Target, ATP-dependent Clp protease ATP-binding subunit ClpB from Bacillota (possibly a single domain): MKLFRIQSKEEKRLDEIIGRLQMNLSNNYKDSAQANLAELRETYDEMCSQGKLKEKPKTEYGLKLAVYAEKLKGYSHKDQKPYWH

Starting binder, a nanobody (VHH): EVQLVESGGGLVQPGGSLRLSCAASGFTFSNYIDSWVRQAPGKGLEWVATIFSRSGSTYYVDSVKGRFTISRDNAKKSLYLQMNSLRAEDTAVYYCARHDLDDLAGFFRGNLKHRGQGTLVTVSS

Predicted complex (target, then binder):
């Protein structure tokens, strides 16, 4: 049951990054999605090192990060080549 | 038709072990996330463990790290959860679930599009 959970400023920040990542993935903007993933990883790791995430959100966002990292492993070097070459 | 069938649940004493199995059939996508989730009596669903089909990478909720191991056998189209050092708080109905990594709608809200009927694990002295 996910009835009521007061979302912290940290969770809102992580959700904003995830929202941008999702939008760029859905639009097939691969370089922008990779940049969002890097921002998400850095922000998540910093929050964890500072003790700013309680156990439940730490687990939930850790899973989200793992899922997006796995999804973006499908991008290749040829996806980054200049269009007209 | 897609199907997931859990098995291997039962009654076990604290400190004991069980191995859960999940037989998968009918799926057409090849890049997926397999998960075990559980529901304790009177509680909501709790995510337990995940394995990715392509990389084989695993991820666990903190409360089971070091005690549970998720694995897959592609030849048998089966997902497993080895549960060691069981505790009373592990008592739950355990479900396996599979989700297409290219269609994540509802996944993070706990809306498991494909899951089995569950298998009951009871840890009691």
């Amino acid at each position: 049951m996910k009835l009521f959970r007061i979302q912290s400023k940290e969770e809102k920040r992580l959700d904003e990054i995830i929202g941008r990542l999702q939008m760029n993935l859905s639009n097939n903007y691969k370089d922008s999605a990779q940049a969002n993933l890097a921002e998400l990883r850095e922000t998540y790791d910093e929050m964890c090192s500072q003790g700013k995430l309680k156990e439940k959100p730490k687990t939930e966002y850790g899973l989200k990060l793992a899922v997006y990292a796995e999804k973006l492993k499908g991008y290749s070097h040829k996806d980054q080549k200049p269009y007209w070459h | 038709e897609v199907q997931l069938v859990e098995s291997g649940g039962g009654l076990v004493q604290p400190g004991g072990s069980l191995r859960l199995s999940c037989a998968a059939s009918g799926f057409t996508f090849s890049n997926y996330i397999d998960s075990w989730v559980r529901q304790a009596p009177g509680k909501g669903l709790e995510w337990v463990a995940t394995i990715f089909s392509r990389s084989g990478s695993t991820y666990y909720v903190d409360s089971v790290k070091g005690r549970f191991t998720i694995s897959r056998d592609n030849a048998k189209k089966s997902l497993y959860l080895q549960m060691n050092s069981l505790r009373a708080e592990d008592t739950a109905v355990y479900y396996c679930a599979r989700h297409d990594l290219d269609d994540l709608a509802g996944f993070f809200r706990g809306n498991l599009k494909h899951r089995g009927q569950g298998t009951l694990v009871t840890v009691s002295s």

All effects on binding reported here, like the structures, were computed rather than measured. Numbering is sequential along each chain and follows no antibody scheme.

The site was a helical face with nonpolar target residues L63, A66 and V67 beside charged K64, E70 and K71. The binder's framework residues W47 and V61 lay against target T59. In CDR2, F52 and Y59 covered the nonpolar patch, and S55 hydrogen-bonded to target E70. In CDR3, F107 and F108 rested on target L63, K64 and V67, and the L101 backbone bonded to target K71. Each variant was made from and compared with the baseline, the best design up to that point.

The first variant, F52→N, replaced a CDR2 ring that lay across target A66, V67 and E70. Computed against the starting design, it was strongly negative for binding. No reliable bound arrangement emerged, perhaps because a small polar amide could not cover the nonpolar surface beneath the ring.

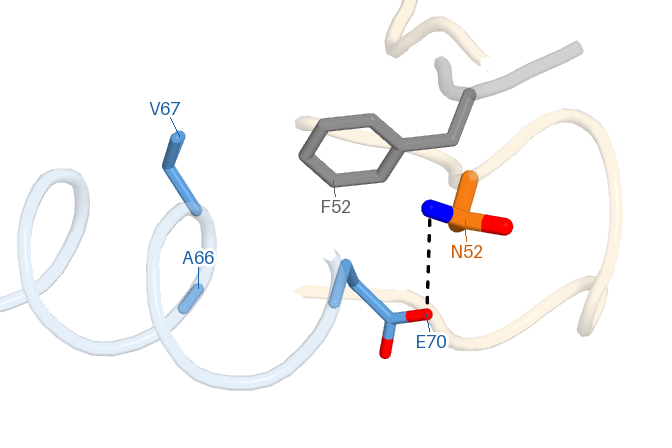
F52→N beside target A66, V67 and E70, with the old side chain gray, the new one orange and target residues blue. Only one of the repeated predictions is pictured each time, with dashes for its possible hydrogen bonds; the discussion ignores those that don't recur across predictions.

N31→R changed a CDR1 residue with no consistent target contact. With this mutation, the modelled complex seemed more tightly bound, and the variant became the baseline. R31 sat near target K71, a pairing of positive charges that did not explain the gain.

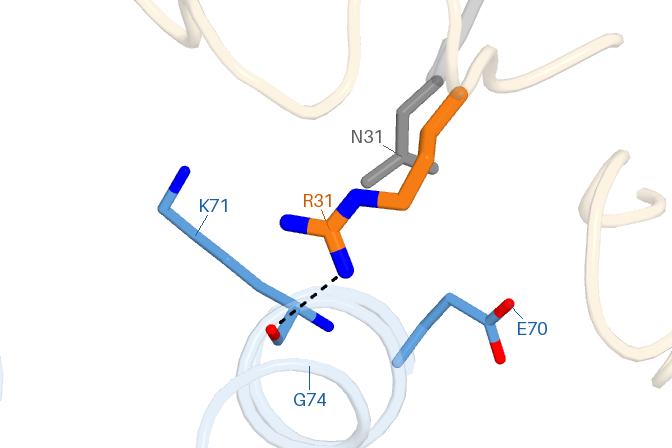
N31→R with target E70, K71 and G74.

F52→L + S57→A + L104→G + F108→L shortened four side chains. F52 had covered target A66, V67 and E70, S57 had grazed target E70 and K73, L104 had met target V67, and F108 had spanned target K64, V67 and Y68. The set was predicted to make a much looser binder. L52, G104 and L108 all lacked packing on target V67, and A57 made no lasting contact. Uncovering that valine was a plausible cost, although no mutation was isolated.

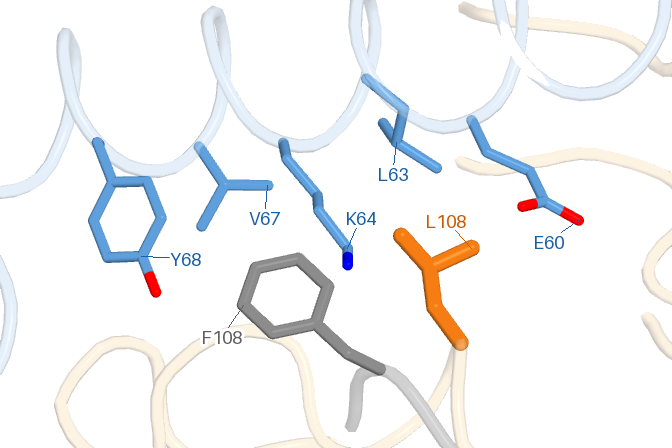
F108→L with target E60, L63, K64, V67 and Y68.

In F52→L + R54→L + L104→Y + G110→L, the outgoing F52 and L104 had shared target V67, R54 had brushed target E70, and G110 had no regular partner. The mutations appeared to leave predicted affinity higher, and all four were carried forward. Y104 reached target L25, V67, Y68 and K71, while L52 kept target A66 and E70. L54 lay against target E70 and bonded to it through the backbone, whereas L110 made no stable contact. The broader reach of tyrosine may have helped, but its share could not be separated.

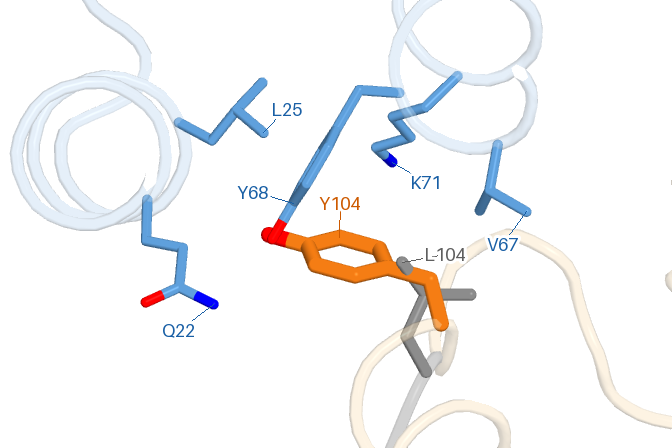
L104→Y with target Q22, L25, V67, Y68 and K71.

R31→H + T50→I + L54→E + Y104→Q altered residues lying, respectively, near target K71, on target L63, on target E70 and across the patch around target Y68. The computed effect was strongly negative for binding, and the binder could not be placed with confidence. A glutamate beside target E70 may have been repelled, and glutamine may have replaced the ring's packing poorly.

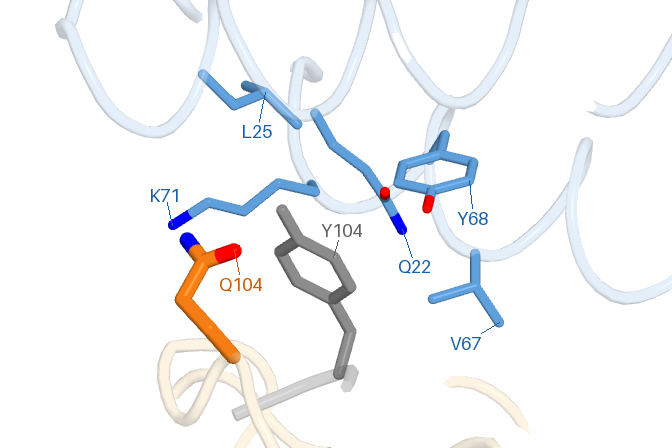
Y104→Q laid onto the earlier design's pose, with target Q22, L25, V67, Y68 and K71.

L52→F + L54→R + Y104→P + R109→E replaced both leucines on target E70, the tyrosine spanning target L25, V67, Y68 and K71, and a noncontacting arginine. The modelled complex seemed about as tightly bound, so the baseline stayed. In a shifted pose, P104 touched only target V67, but F52 regained that valine and R54 formed a salt bridge with target E70. Gains in CDR2 may have offset the lost tyrosine contacts.

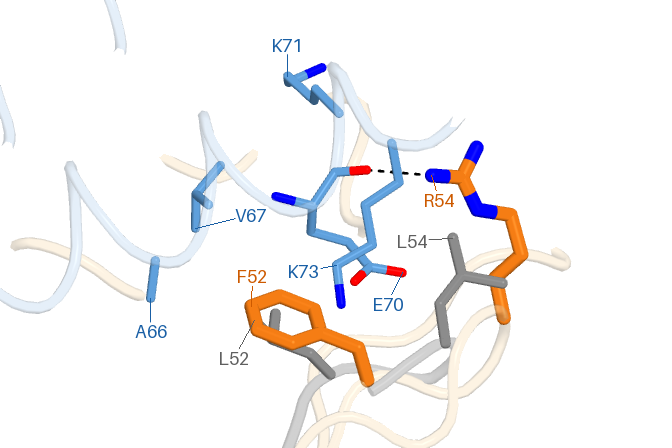
L52→F + L54→R with target A66, V67, E70, K71 and K73.

L54→S + D100→S + Y104→P + L112→F removed the leucine on target E70 and the same tyrosine, and changed two residues without steady contacts. The prediction was a looser binder than the baseline. S54 only grazed target E70, P104 met only target V67, and L52 came off target A66. This time, apparently, nothing in CDR2 compensated for proline's smaller footprint.

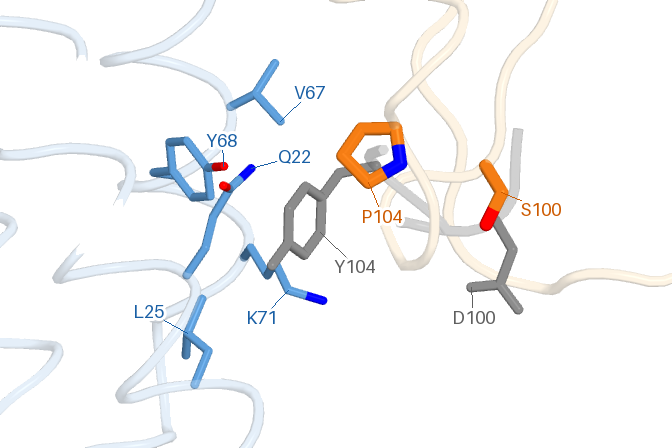
Y104→P + D100→S with target Q22, L25, V67, Y68 and K71.

H99→T + A105→E + G106→D changed three CDR3 residues, none in regular contact with the target. Predicted affinity came out higher, and this variant became the baseline. E105 brushed target Q22, while T99 and D106 had no lasting partners. The contacts did not account for the improvement; an effect on loop shape or overall charge was possible.

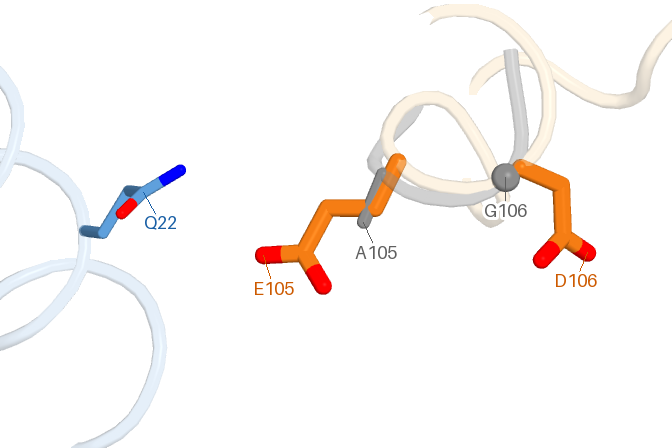
A105→E + G106→D with target Q22.

L52→F + L54→R + Y104→L + L110→G restored four starting residues. L52 and L54 had rested on target E70, Y104 had covered target V67, Y68 and K71, and L110 had skimmed target M1. Computed against the baseline, the reversion was strongly negative for binding. The pose moved, L104 kept only target V67, and R54 made little contact with target E70. As before, reduced coverage at position 104 without a salt bridge from R54 may have been costly.

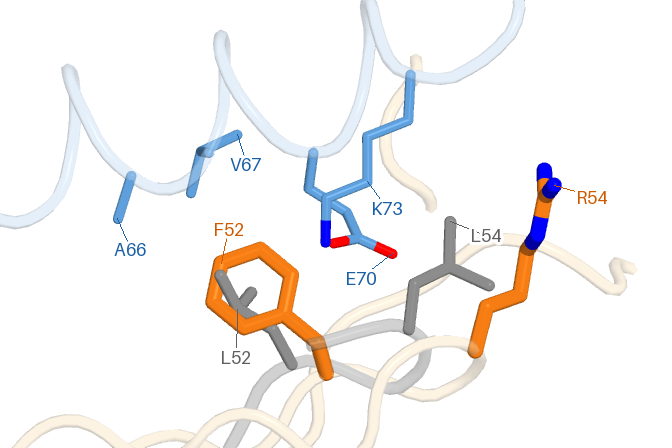
L52→F + L54→R with target A66, V67, E70 and K73.

R31→W + S55→R + Y59→I + F108→M involved all three loops. R31 had bonded to the backbone of target K71 and S55 to target E70, while Y59 had covered target L63 and A66, and F108 target K64, V67 and Y68. The modelled complex seemed far more loosely bound. The binder shifted, with W31 on target H77 and K78 and I59 keeping the tyrosine's partners. R55 lost target E70, and M108 lost target V67 and Y68; either loss could have contributed.

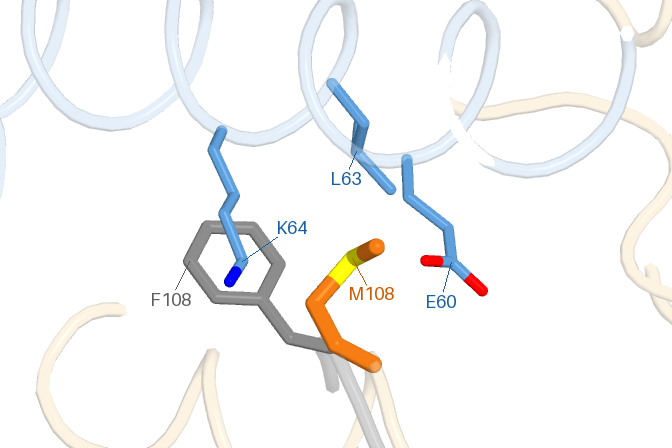
F108→M with target E60, L63 and K64, the old binder laid onto the new pose.

L52→Y + Y104→I + L110→H exchanged the leucine on target A66 and E70, the tyrosine on target V67, Y68 and K71, and the leucine just reaching target M1. The combination was predicted to make a far looser binder, and it gave no dependable pose. Since phenylalanine had been accommodated at position 52, the added hydroxyl was one suspect, though the other mutations could not be excluded.

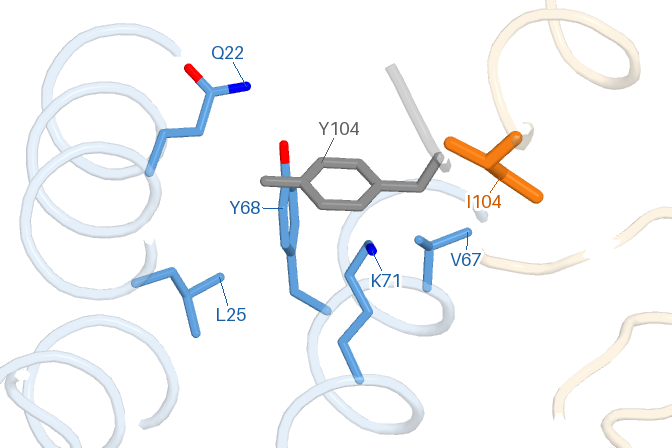
Y104→I with target Q22, L25, V67, Y68 and K71.

L54→R + S55→R + Y59→K placed positive charges where L54 and S55 had bonded to target E70 and Y59 had covered target L63 and A66. This appeared to leave computed affinity much lower. No convincing complex was found. R54 had been tolerated in another combination, so crowding at position 55 or a charge over the nonpolar patch seemed likelier causes.

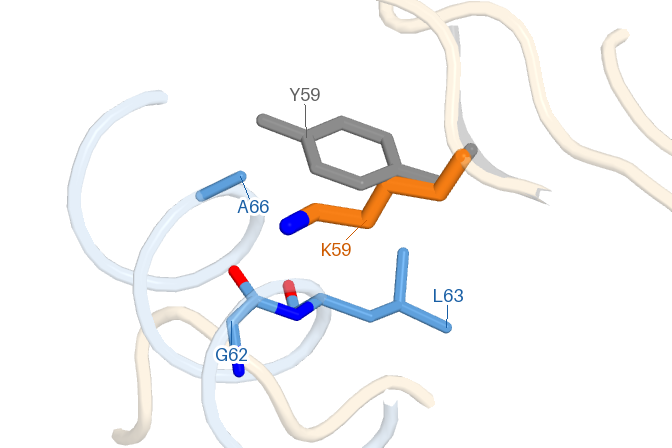
Y59→K laid onto the earlier design's pose, with target G62, L63 and A66.

L54→S + Y104→I + R109→N changed the leucine on target E70, the tyrosine on target V67, Y68 and K71, and an arginine without a regular partner. The computed effect was roughly flat for binding, and the baseline was retained. I104 kept those tyrosine contacts, suggesting that a branched nonpolar side chain could substitute for the ring. S54 hydrogen-bonded to target E70 and K73, perhaps balancing the bonds that S55 lost to target E70.

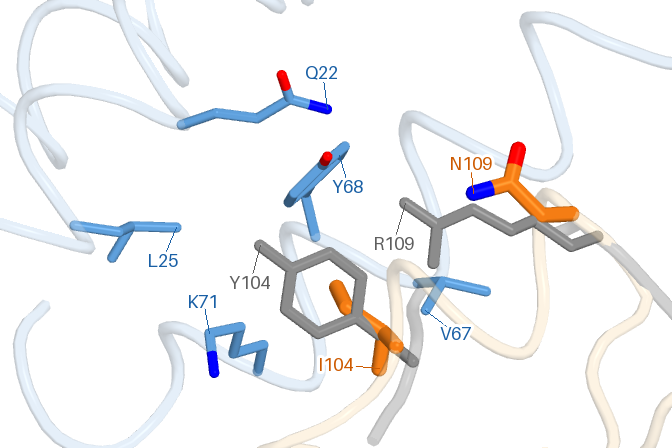
Y104→I + R109→N with target Q22, L25, V67, Y68 and K71.

In I33→L + S53→N + Y59→V + E105→D, the outgoing I33 had rested on target V67 and Y59 on target L63 and A66, while S53 and E105 had grazed target E70 and Q22, respectively. The predicted complex seemed much more loosely bound. N53 gained a backbone hydrogen bond to target E70, but the pose changed, L33 scarcely reached target V67, and V59 lost target A66. Thinner nonpolar packing probably outweighed the new bond.

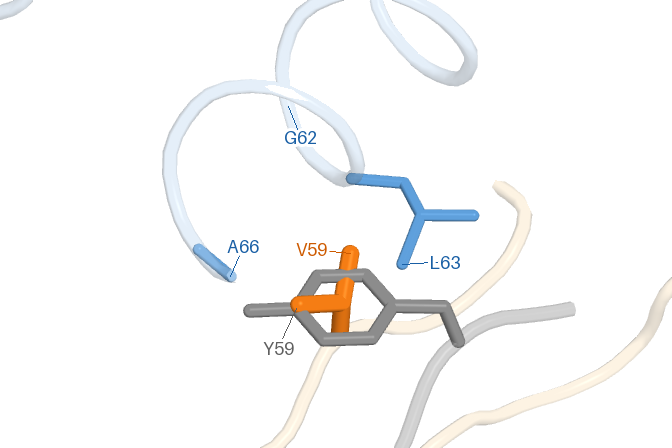
Y59→V with target G62, L63 and A66.

L52→V + S53→R + L101→E + Y104→N altered residues around target E70 and K71. L52 had lain on the glutamate, S53 had brushed it, L101 had touched both, and Y104 had extended from the lysine to target V67. The variant was expected to be a far looser binder, and its placement was uncertain. An acid near target E70 and a small polar residue at position 104 were both possible liabilities.

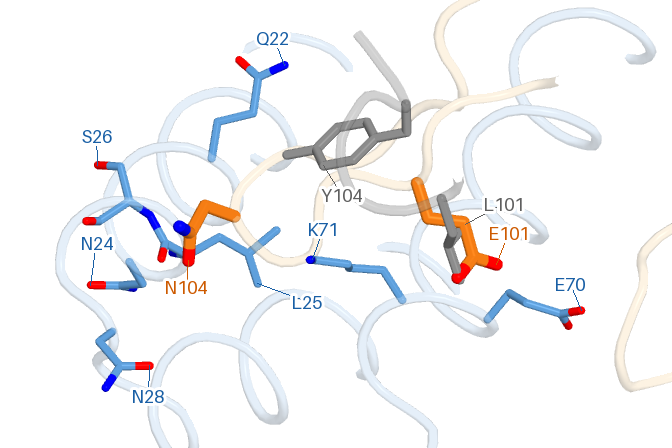
Y104→N + L101→E laid onto the earlier design's pose, with target residues including L25, E70 and K71.

F108→V alone replaced the ring lying across target K64, V67 and Y68. It appeared to leave predicted affinity much lower. V108 kept target K64 and V67 but lost Y68. As the binder moved, its T50 and Y59 came off target L63, and its L52 came off target A66. The large ring therefore seemed to help seat CDR2 as well as its own loop.

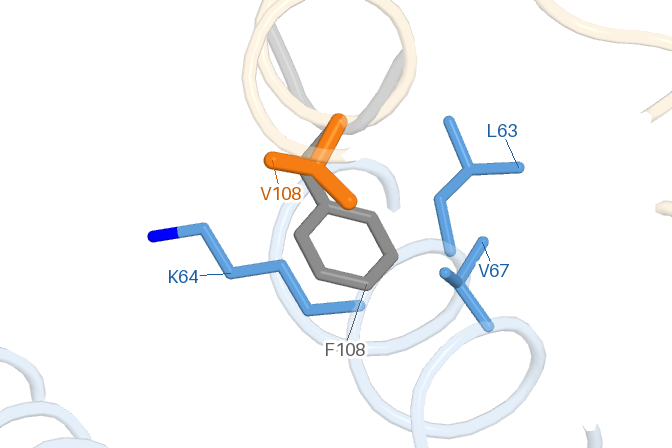
F108→V with target L63, K64 and V67, the old binder laid onto the new pose.

Y104→R alone exchanged the side chain covering target V67, Y68 and K71. Computed against the baseline, it was strongly negative for binding. R104 found no stable partner, the pose shifted, and binder I33 left target V67. A positive charge was probably ill suited to a largely nonpolar surface bordered by target K71.

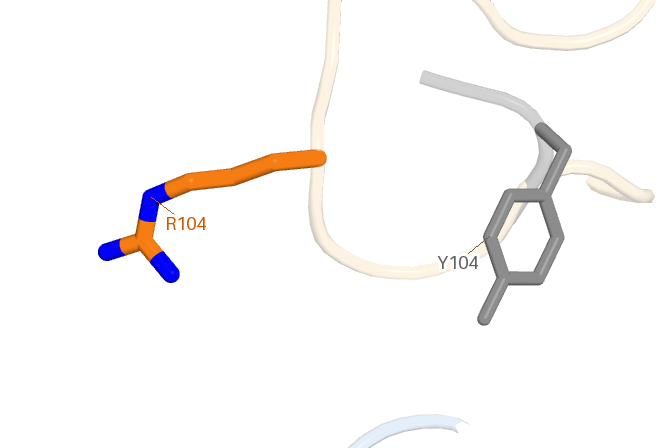
Y104→R with the old binder laid onto the new pose and no target residue close enough to be drawn.

L52→I + L101→F + F107→Y + F108→N changed four packing residues. L52 had met target A66 and E70, L101 target E70 and K71, F107 target M1 and L63, and F108 target K64, V67 and Y68. The modelled complex seemed far more loosely bound, with no trustworthy pose. Losing the F108 ring may have been sufficient, given the valine result, so the other mutations could not be judged.

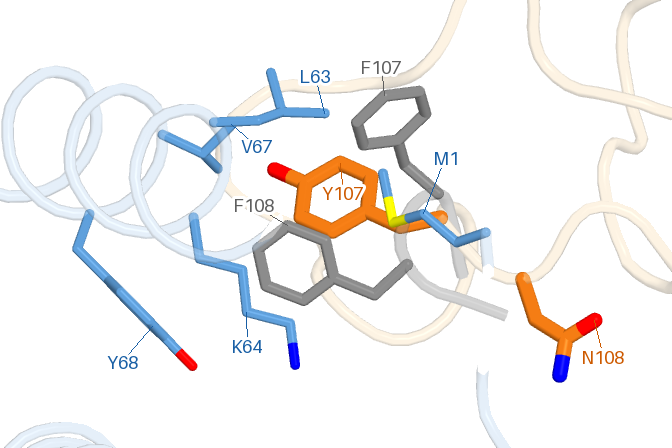
F108→N + F107→Y laid onto the earlier design's pose, with target M1, L63, K64, V67 and Y68.

The best design overall carried N31→R + F52→L + R54→L + H99→T + L104→Y + A105→E + G106→D + G110→L. It was predicted to bind far better than the start, with moderate confidence in the modelled interface.

Final sequence: EVQLVESGGGLVQPGGSLRLSCAASGFTFSRYIDSWVRQAPGKGLEWVATILSLSGSTYYVDSVKGRFTISRDNAKKSLYLQMNSLRAEDTAVYYCARTDLDDYEDFFRLNLKHRGQGTLVTVSS

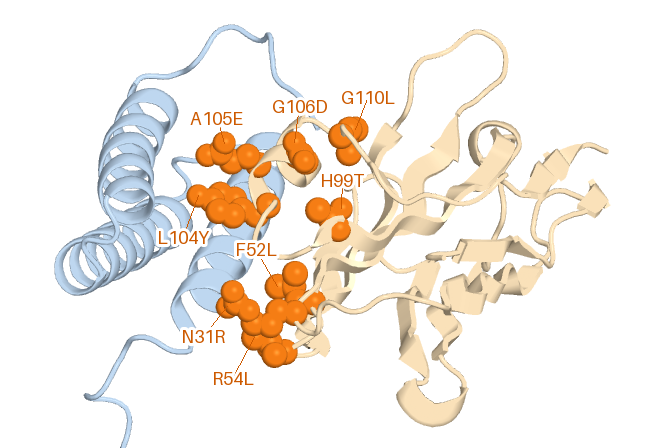
The whole final complex, with the target pale blue, the binder pale orange and side chains that differ from the start as orange spheres.

The predictions favored broad nonpolar coverage of target L63, A66, V67 and Y68, supplied by binder I33, W47, T50, L52, Y59, Y104, F107 and F108. They preferred phenylalanine at position 108 and leucine or phenylalanine at 52. At 104 they favored an uncharged side chain reaching target V67, Y68 and K71, as tyrosine did and isoleucine could in one combination. Tyrosine at 59 was also preferred, although it was never changed alone. Around this core, target E70 took hydrogen bonds from binder S55 and the L54 backbone, target K71 paired with binder D102, and target T59 bonded to framework D62 and K65. Binder R31, which in the final model bonded to the backbone of target K71, was favored, as was the binder's T99, E105 and D106 set, for less evident reasons.

The clearest choices to avoid were asparagine at 52, arginine at 104 and valine at 108, each of which sharply reduced predicted binding on its own. Combined mutations also argued against other replacements for the ring at 108, arginine at 55, and adding several positive charges to CDR2, despite the nearby target E70.